The starting design is a 122-residue nanobody modelled against a bacterial protein, Immunity protein 35. All structures and binding outcomes here are computed predictions, not measurements.

Target sequence: MTPQTFRKKPVEIQARQLTAENVAEVAEWCGGLNVADLEWDYSQGAYYVPDGGGYVFAPFKTPGLVIRTLEGDHFAELTSFVICGVKGEFYSCKADIFAATYERI

Starting nanobody sequence: QVQLVESGGGLVQAGGSLRLSCAASGRTDSIYYTGWFRQAPGKERDIVAAISGSGDEAYYADSVKGRFTISRDNAKNTVYLQMNSLKPEDTAVYYCNAIPSGSYFRPEDVSWGQGTQVTVSS

Computed backbone of the complex, before any changes:
């Protein structure tokens, strides 16, 4: 059985880069949680996320944003891009991956 | 499904050095981060250092920067904490943990060791 070859359709997305100044606004935009509003649990070394009783590992109180995805909560540190995908789903990637993957139009 | 065993604790004079080991067994290929924590009597457990599963990223509490070094030997499935210039305030039970998935976790998914005592005399 020979693998079939496919080409991914091009898509346009919306994205915002996280900064110390815009984290709260980006959190509102993506329905996420600003970690400045979360409790740090020293015994777990992580931010406590209220809605699930779980934690998000962010090394040593690293500032950033919790993005709420269907697969669970994910931490996005400052300088990361928060992306709204074609189905309205939010996710993130680091700035170097974003530069390699996307272009401004 | 990861079992962790700490070793290398003991009694040491201030200014001395110790190397702690955190040996992992079981599903060690799924470890996202390993952290070293310490708990002094009457205090909450507190994170001291952490290292990624690949060993590429290491993080330290401010109180130990420049004195402690975390490292990983993937061939032995072991994480080390090299503790130099030890102070009496470093006296604690030291625990390692392993977070098995991405950045989100529940406490029941975290593996912990049994702890190893470090006592630093003045």
């Amino acid at each position: 059985m020979t693998p079939q070859t496919f080409r991914k359709k091009p898509v346009e997305i919306q994205a915002r880069q996280l900064t110390a100044e815009n984290v709260a606004e980006v959190a509102e935009w993506c329905g996420g949680l600003n970690v400045a509003d979360l409790e740090w649990d020293y015994s777990q070394g992580a931010y406590y996320v209220p809605d699930g009783g779980g934690y998000v590992f962010a090394p040593f109180k690293t500032p950033g944003l919790v993005i709420r995805t269907l697969e669970g909560d994910h931490f996005a540190e400052l300088t990361s891009f928060v992306i709204c995908g074609v189905k309205g789903e939010f996710y993130s990637c680091k700035a170097d991956i974003f530069a390699a993957t996307y272009e401004r139009i | 499904q990861v079992q962790l065993v700490e070793s290398g604790g003991g009694l040491v004079q201030a200014g001395g050095s110790l190397r702690l080991s955190c040996a992992a067994s079981g599903r060690t290929d799924s470890i996202y981060y390993t952290g070293w924590f310490r708990q002094a009597p009457g205090k909450e457990r507190d994170i001291v250092a952490a290292i990624s599963g690949s060993g590429d990223e290491a993080y330290y509490a401010d109180s130990v920067k420049g004195r402690f070094t975390i490292s990983r030997d993937n061939a032995k499935n072991t994480v080390y904490l090299q503790m130099n210039s030890l102070k009496p305030e470093d006296t604690a039970v030291y625990y390692c943990n392993a977070i098995p998935s991405g950045s989100y976790f529940r406490p029941e998914d975290v593996s912990w060791g049994q702890g190893t005592q470090v006592t630093v005399s003045s």

Numbering runs sequentially along each chain, without an antibody scheme. The nanobody lays its CDR3 loop along a target strand, with backbone hydrogen bonds from its Ser103 to target Phe57 and from its Phe105 to target Tyr55. Its Tyr33 and Ile99 also meet target Phe57, while its Ile47 and Tyr59 rest against target Phe60. Framework residues Phe37, Arg45 and Asp46 cover the target stretch from Tyr42 to Gly45. Each design is made from the best so far, and only improvements are carried forward.

## Design 1: Y59T and S103N

The binder's Tyr59, in CDR2, lies against target Pro59 and Phe60, and its Ser103 hydrogen-bonds to the backbone of target Phe57 and Phe75. In the prediction, Y59T with S103N appears to be neutral. Threonine reaches the same partners, and asparagine keeps the bonds while leaning on target Phe57. Preserved contacts may explain the tie, though opposing effects could also cancel.

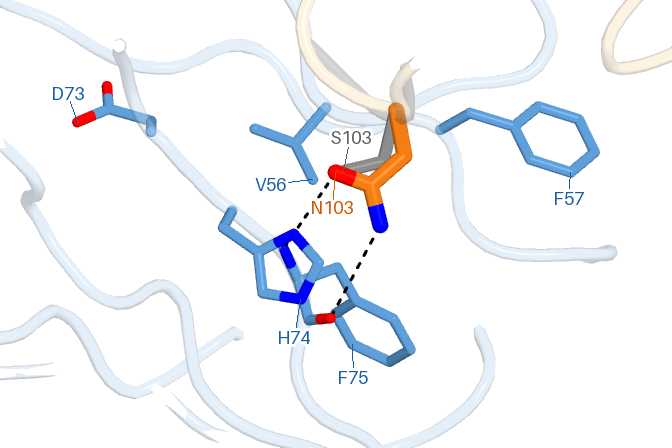
S103N near target Phe57 and Phe75, with the old side chain gray, the new one orange and target residues blue. These views use one predicted model apiece and draw its polar contacts as dashes; the discussion ignores those that don't recur across predictions.

## Design 2: V110I

Val110, in the binder's CDR3, only grazes target Gln44. The V110I variant's affinity is estimated to be close to that of the best design so far. Isoleucine finds no lasting partner, so its extra carbon probably lies outside the interface.

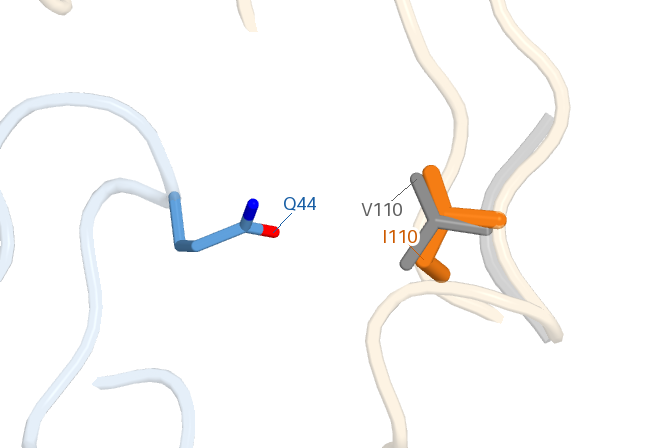
V110I beside target Gln44.

## Design 3: R106T

The binder's Arg106, in CDR3, hydrogen-bonds to the backbone of target Gly52. Carrying R106T, the nanobody is predicted to bind much as before. The shorter threonine loses that bond and just brushes target Gly54, while binder Asp62 gains a salt bridge to target Lys61. Either the arginine's bond is worth little or the new ion pair offsets its loss.

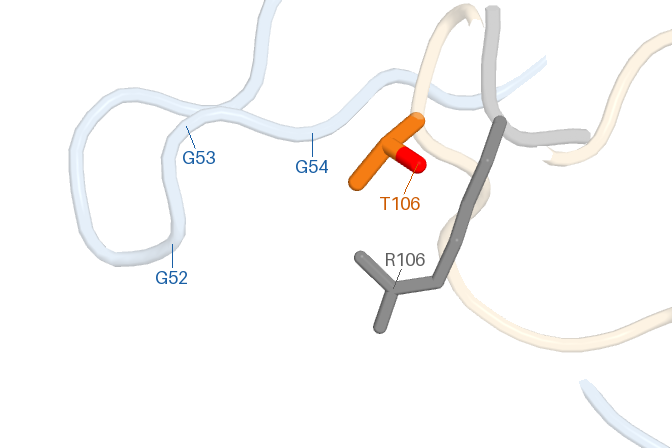
R106T beside target Gly52, Gly53 and Gly54.

## Design 4: F105V

The binder's Phe105 nestles against target Ala46, Tyr55 and Phe57, besides making its backbone bond to Tyr55. For F105V, the computed verdict is an equivalent binder. Valine keeps only target Phe57, the pose shifts, and binder Ser103 loses its backbone pairing. Binder Tyr33 and Tyr59 pick up target Pro59 and Thr62, respectively. The tie may therefore reflect a different fit more than a faithful replacement of the ring.

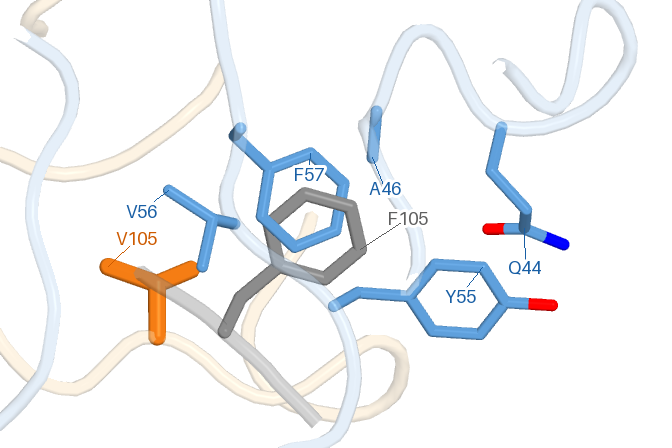
F105V among target Ala46, Tyr55 and Phe57.

## Design 5: F105S and R106N

These substitutions replace the binder's Phe105, set against target Ala46, Tyr55 and Phe57, and its Arg106, bonded to target Gly52. The pair lowers predicted affinity. Both new side chains merely skim the strand, and target Phe57 loses its contact with binder Tyr33 and its backbone bond with Ser103. Small polar residues plausibly cover this aromatic surface poorly, although neither substitution can be blamed alone.

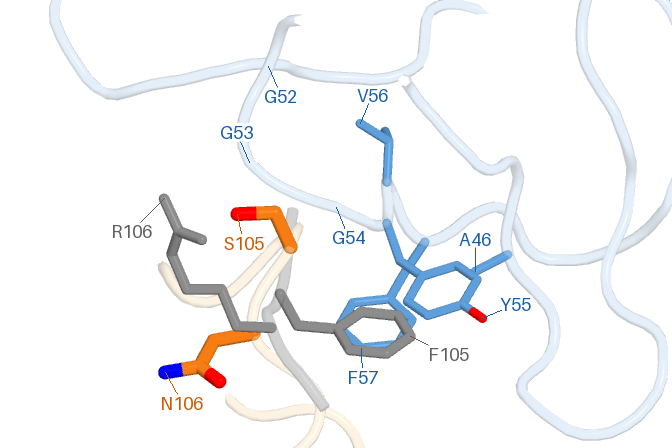
F105S and R106N along the target stretch from Gly52 to Phe57.

## Design 6: Y104M and P107Y

In the binder's CDR3, Tyr104 lies over target Gly54 and Asp73, and Pro107 rests on target Tyr55. In the model, Y104M with P107Y appears to compromise binding. Methionine retains only Asp73, and the new tyrosine meets target Gln44 instead of Tyr55. Glycine leaves its backbone exposed for a flat ring to cover, and proline stiffens a loop, so either loss could matter.

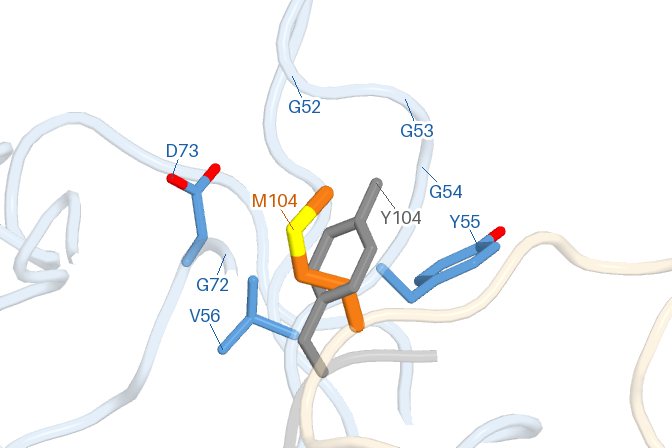
Y104M near target Gly54 and Asp73.

## Design 7: Y104K and F105K

Lysines replace the binder's Tyr104, which covers target Gly54 and Asp73, and its Phe105, which contacts target Ala46, Tyr55 and Phe57. This variant's affinity is estimated to be lower than that of the best design so far. The pose moves, leaving Lys104 at the fringe of target Glu71 and Lys105 against Phe57 alone. Flexible, charged chains seem poor stand-ins for the rings, and no salt bridge forms with target Asp73.

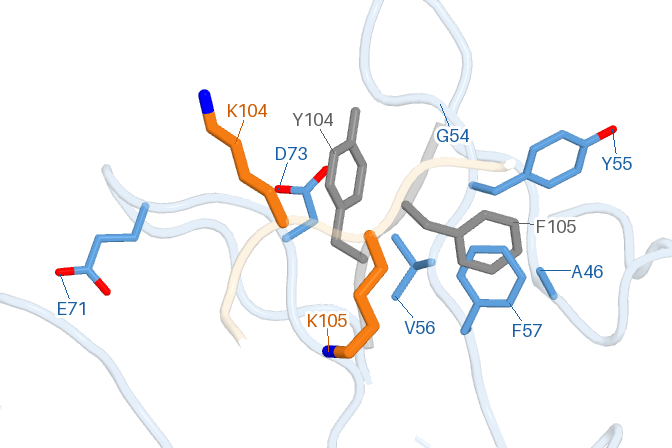
Y104K and F105K near target Tyr55, Phe57, Glu71 and Asp73.

## Design 8: S103I and P107E

The binder's Ser103 bonds to the backbone of target Phe57 and Phe75, and its Pro107 contacts target Tyr55. With S103I and P107E, predicted binding is essentially unchanged. Isoleucine keeps the backbone pairing with Phe57 and presses against both phenylalanines, while glutamate hydrogen-bonds to target Gln44. Each position trades one kind of contact for another, and the trades may balance.

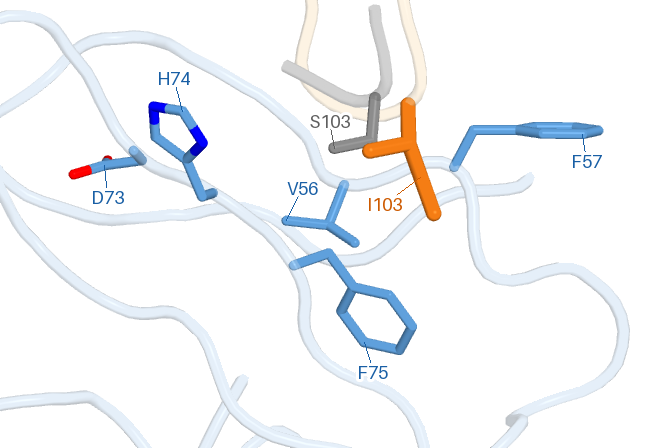
S103I near target Phe57 and Phe75.

## Design 9: F105M

Methionine replaces the binder's Phe105, the ring lodged against target Ala46, Tyr55 and Phe57. The computed verdict on F105M is a severely impaired binder. The complex cannot be modelled reliably, so there are no new contacts to interpret. Since methionine is also hydrophobic, that property alone is apparently insufficient here, but why valine fares so much better remains unexplained.

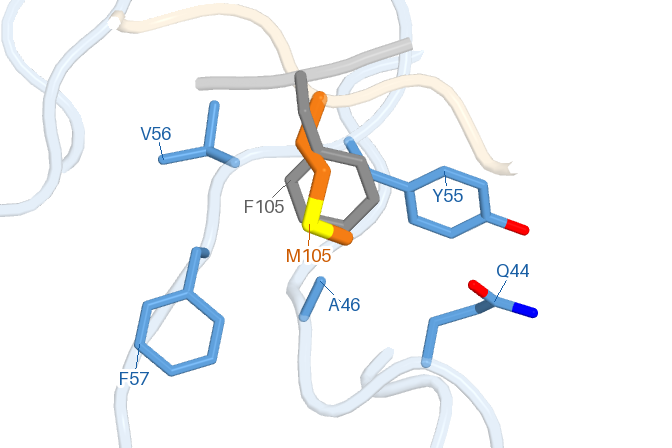
F105M with target Ala46, Tyr55 and Phe57.

## Design 10: Y104K and R106S

The binder's Tyr104 sits over target Gly54 and Asp73, and its Arg106 reaches the backbone of target Gly52. Y104K with R106S reduces predicted affinity, and no dependable binding pose emerges. The earlier tolerance of threonine at 106 casts suspicion on the lost tyrosine, though this pair does not isolate it.

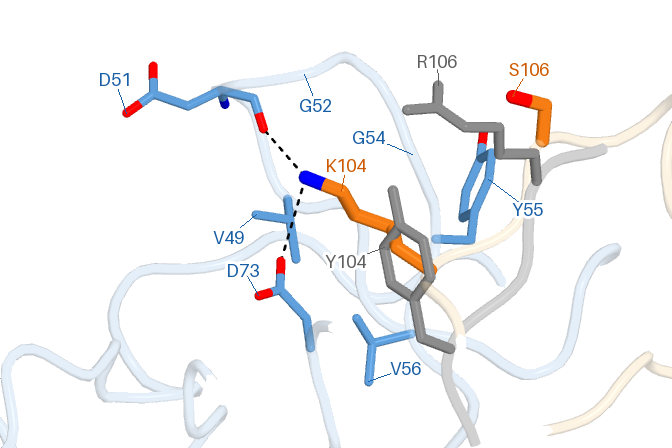
Y104K and R106S near target Gly52, Gly54 and Asp73.

## Design 11: A50P and Y59M

In the binder's CDR2, Ala50 makes only glancing contact with target Phe57, and Tyr59 lies against target Pro59 and Phe60. In the prediction, A50P with Y59M appears to boost binding, and this becomes the best design so far. Both new residues contact target Pro59 and Phe60. Binder Tyr32 now reaches target Phe57, and Ala61 reaches Phe60. Fuller coverage of this hydrophobic patch is a likely reason, though the pair does not show which substitution is responsible.

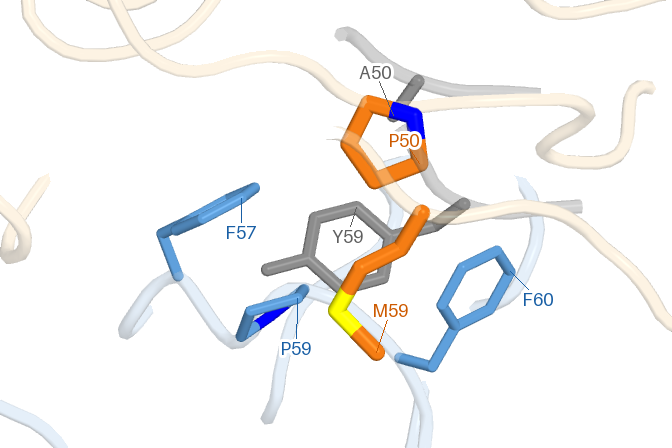
A50P and Y59M beside target Phe57, Pro59 and Phe60.

## Design 12: S103R and P107G

With Pro50 and Met59 in place, the binder's Ser103 bonds to the backbone of target Phe57 and Asp73, and its Pro107 still meets target Tyr55. The affinity of the S103R and P107G variant is estimated to be far below that of the best design so far. The model yields no trustworthy pose. Arginine may be too long for this site, glycine may slacken the loop, or both.

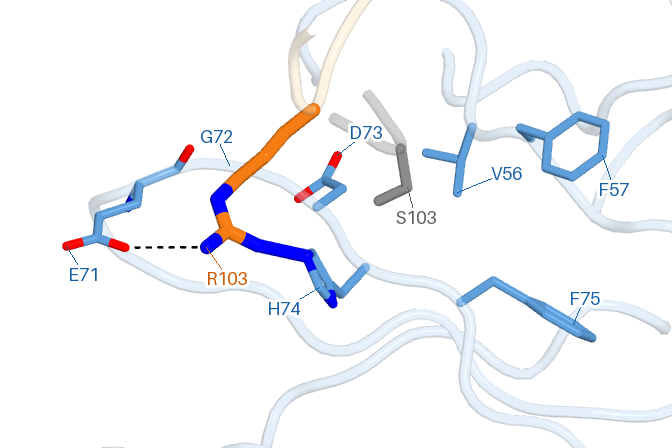
S103R near target Phe57, Asp73 and His74.

## Design 13: Y33V

Tyr33, in the binder's CDR1, leans on target Phe57. Carrying Y33V, the nanobody is expected to bind about as well as the best design so far. Valine still touches Phe57, which gains binder Pro50 as a neighbor and loses Tyr32. A compact nonpolar side chain seems able to do the ring's job here.

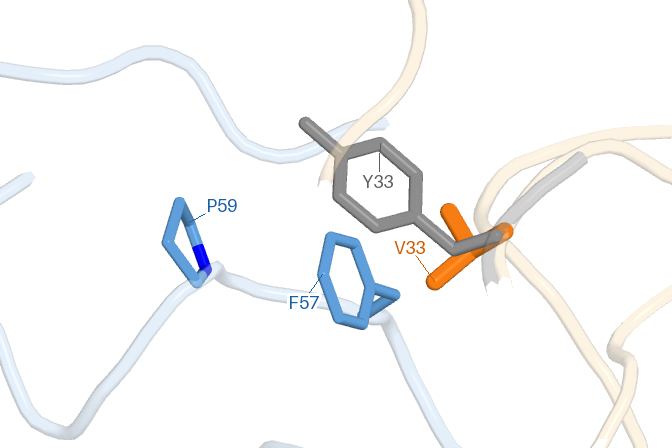
Y33V beside target Phe57 and Pro59.

## Design 14: D29S and F105Y

The binder's Asp29, in CDR1, has no persistent target partner, whereas its Phe105 contacts target Ala46, Tyr55 and Phe57. For D29S with F105Y, the computed verdict is a greatly impaired binder. Ser29 stays clear of the target. Tyrosine keeps Tyr55, Phe57 and the backbone bond but loses Ala46. Its hydroxyl may fit badly in a nonpolar recess, although an indirect effect of D29S cannot be excluded.

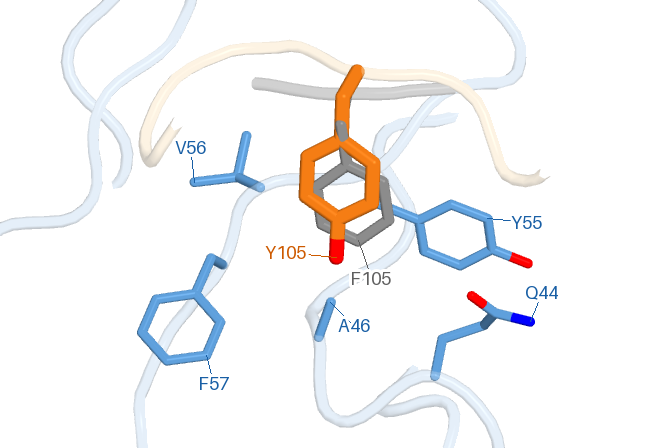
F105Y among target Ala46, Tyr55 and Phe57.

## Design 15: S103N

The binder's Ser103, bonded to the backbone of target Phe57 and Asp73, now changes on its own. S103N weakens predicted affinity. Asparagine keeps the pairing with Phe57 and contacts target His74 and Phe75, but gives up Asp73. Elsewhere, binder Tyr32 leaves target Phe57, and Pro50 moves from target Pro59 to Phe57. The larger side chain may disturb the fit that came with Design 11. It was tolerated alongside Y59T in Design 1, so its cost seems to depend on context.

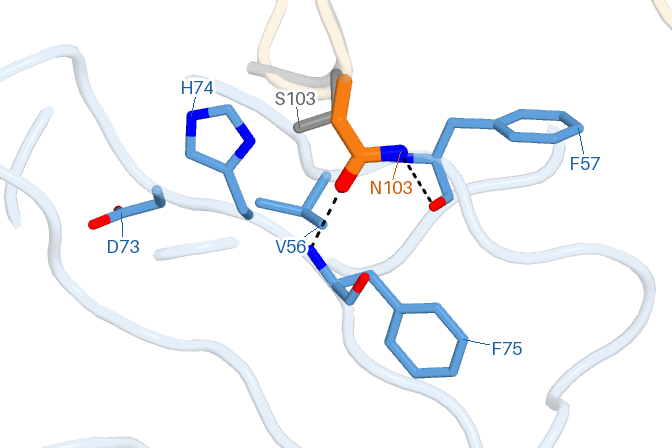
S103N near target Phe57, Asp73, His74 and Phe75.

## Design 16: P50A and E57R

The binder's Pro50 contacts target Pro59 and Phe60, and its Glu57, also in CDR2, forms a salt bridge with target Lys94. In the model, P50A with E57R appears to be neutral. Alanine touches only target Phe57. Arginine pairs with target Glu77, though it also sits near the positive Lys94. With both charges available on the target, either sign can find a partner, and the new pairing might mask a cost of removing proline.

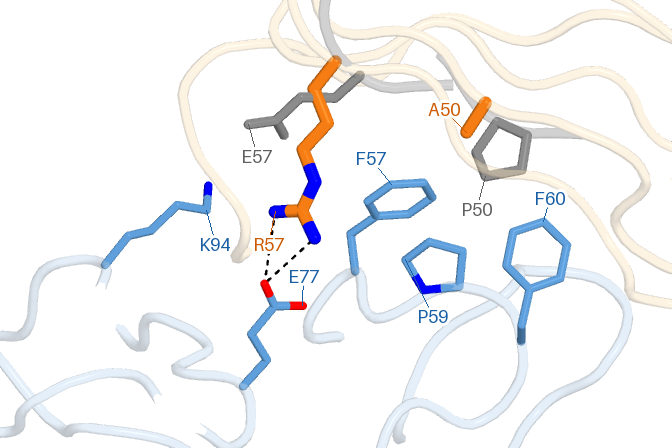
P50A and E57R with target Phe57, Pro59, Phe60, Glu77 and Lys94.

## Design 17: M59Y

The binder's Met59 lies against target Pro59 and Phe60, and M59Y restores the original residue. This variant's affinity is estimated to be higher than that of the best design so far, which it replaces. Tyrosine keeps the same partners, and binder Pro50 adds target Phe57 to its own. A rigid ring may suit this proline and phenylalanine better than a flexible chain does. Only A50P now differs from the start, so the overall predicted gain belongs to proline.

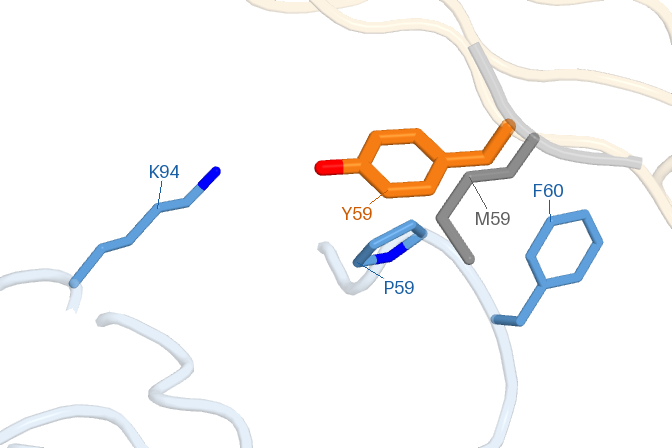
M59Y near target Pro59, Phe60 and Lys94.

## Design 18: Y104L

The binder's Tyr104 again spans target Gly54 and Asp73. Carrying Y104L, the nanobody is predicted to be a weaker binder than the best design so far. Leucine reaches only Gly54, and binder Arg106 loses its bond to target Gly52. This single substitution suggests that tyrosine's breadth matters, consistent with the declines in the paired designs that put methionine or lysine here.

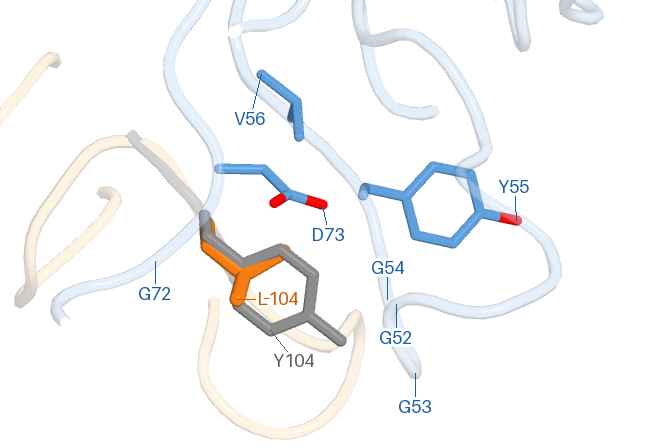
Y104L near target Gly52, Gly54 and Asp73.

## Design 19: Y33L and S103A

The binder's Tyr33 contacts target Phe57, and its Ser103 now hydrogen-bonds to target His74 as well as the backbone of Phe57 and Asp73. For Y33L with S103A, the computed verdict is a much poorer binder. Leucine makes no stable contact. Alanine keeps the backbone pairing and touches His74 but has no hydroxyl for the other bonds. Binder Glu57 also loses its salt bridge to target Lys94. Either substitution could be responsible, since the tolerance of valine at 33 need not extend to leucine.

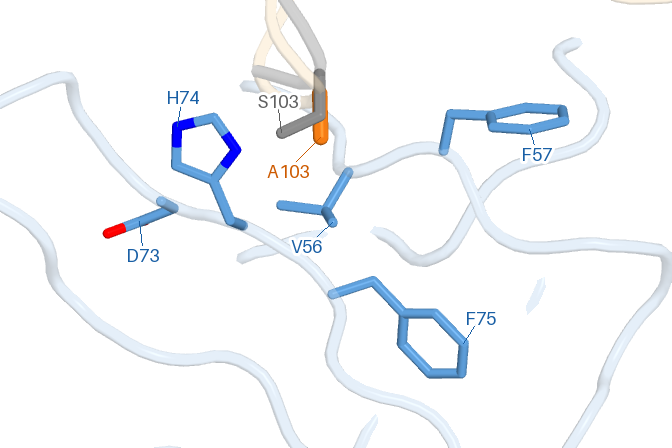
S103A near target Phe57, Asp73 and His74.

## What the target wants

The best design overall is Design 17, the starting nanobody with A50P alone. It is predicted to bind far better than the start, with moderate confidence in the modelled interface.

Final nanobody sequence: QVQLVESGGGLVQAGGSLRLSCAASGRTDSIYYTGWFRQAPGKERDIVAPISGSGDEAYYADSVKGRFTISRDNAKNTVYLQMNSLKPEDTAVYYCNAIPSGSYFRPEDVSWGQGTQVTVSS

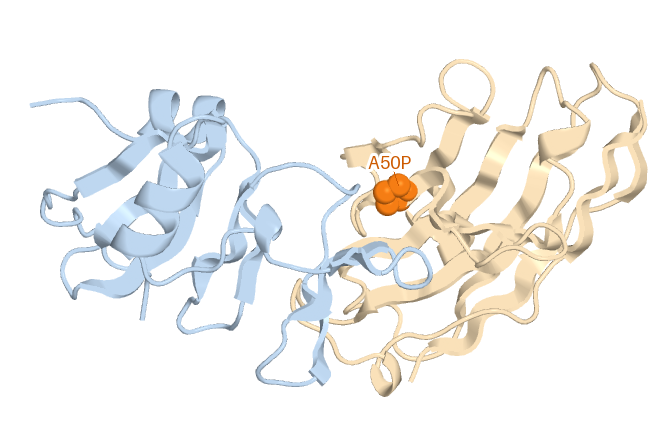
The final complex, with the target pale blue, the binder pale orange and the substituted Pro50 side chain as orange spheres.

The predictions favor close nonpolar coverage of target Phe57, Pro59 and Phe60. Proline at binder position 50 reaches across this patch, and tyrosine beats methionine beside it at 59. Binder Tyr32, Tyr33, Ile47, Ala61 and Ile99 complete the cover, with valine acceptable at 33, while the framework holds the target stretch from Tyr42 to Gly45.

Along the target strand, the models favor keeping the binder's CDR3 with its backbone pairing: a small hydroxyl-bearing serine at 103, a broad tyrosine at 104 over target Gly54 and Asp73, and phenylalanine at 105 against target Ala46, Tyr55 and Phe57. Binder positions 106 and 110 look more forgiving, and 57 can find a partner with either charge.

The predictions argue against replacing the binder's Tyr104, enlarging Ser103 once Pro50 is present, or putting flexible or polar side chains at 105, where only valine holds level, and in a shifted pose. Even substitutions that look conservative are risky in this loop, where shape seems to matter as much as chemical class.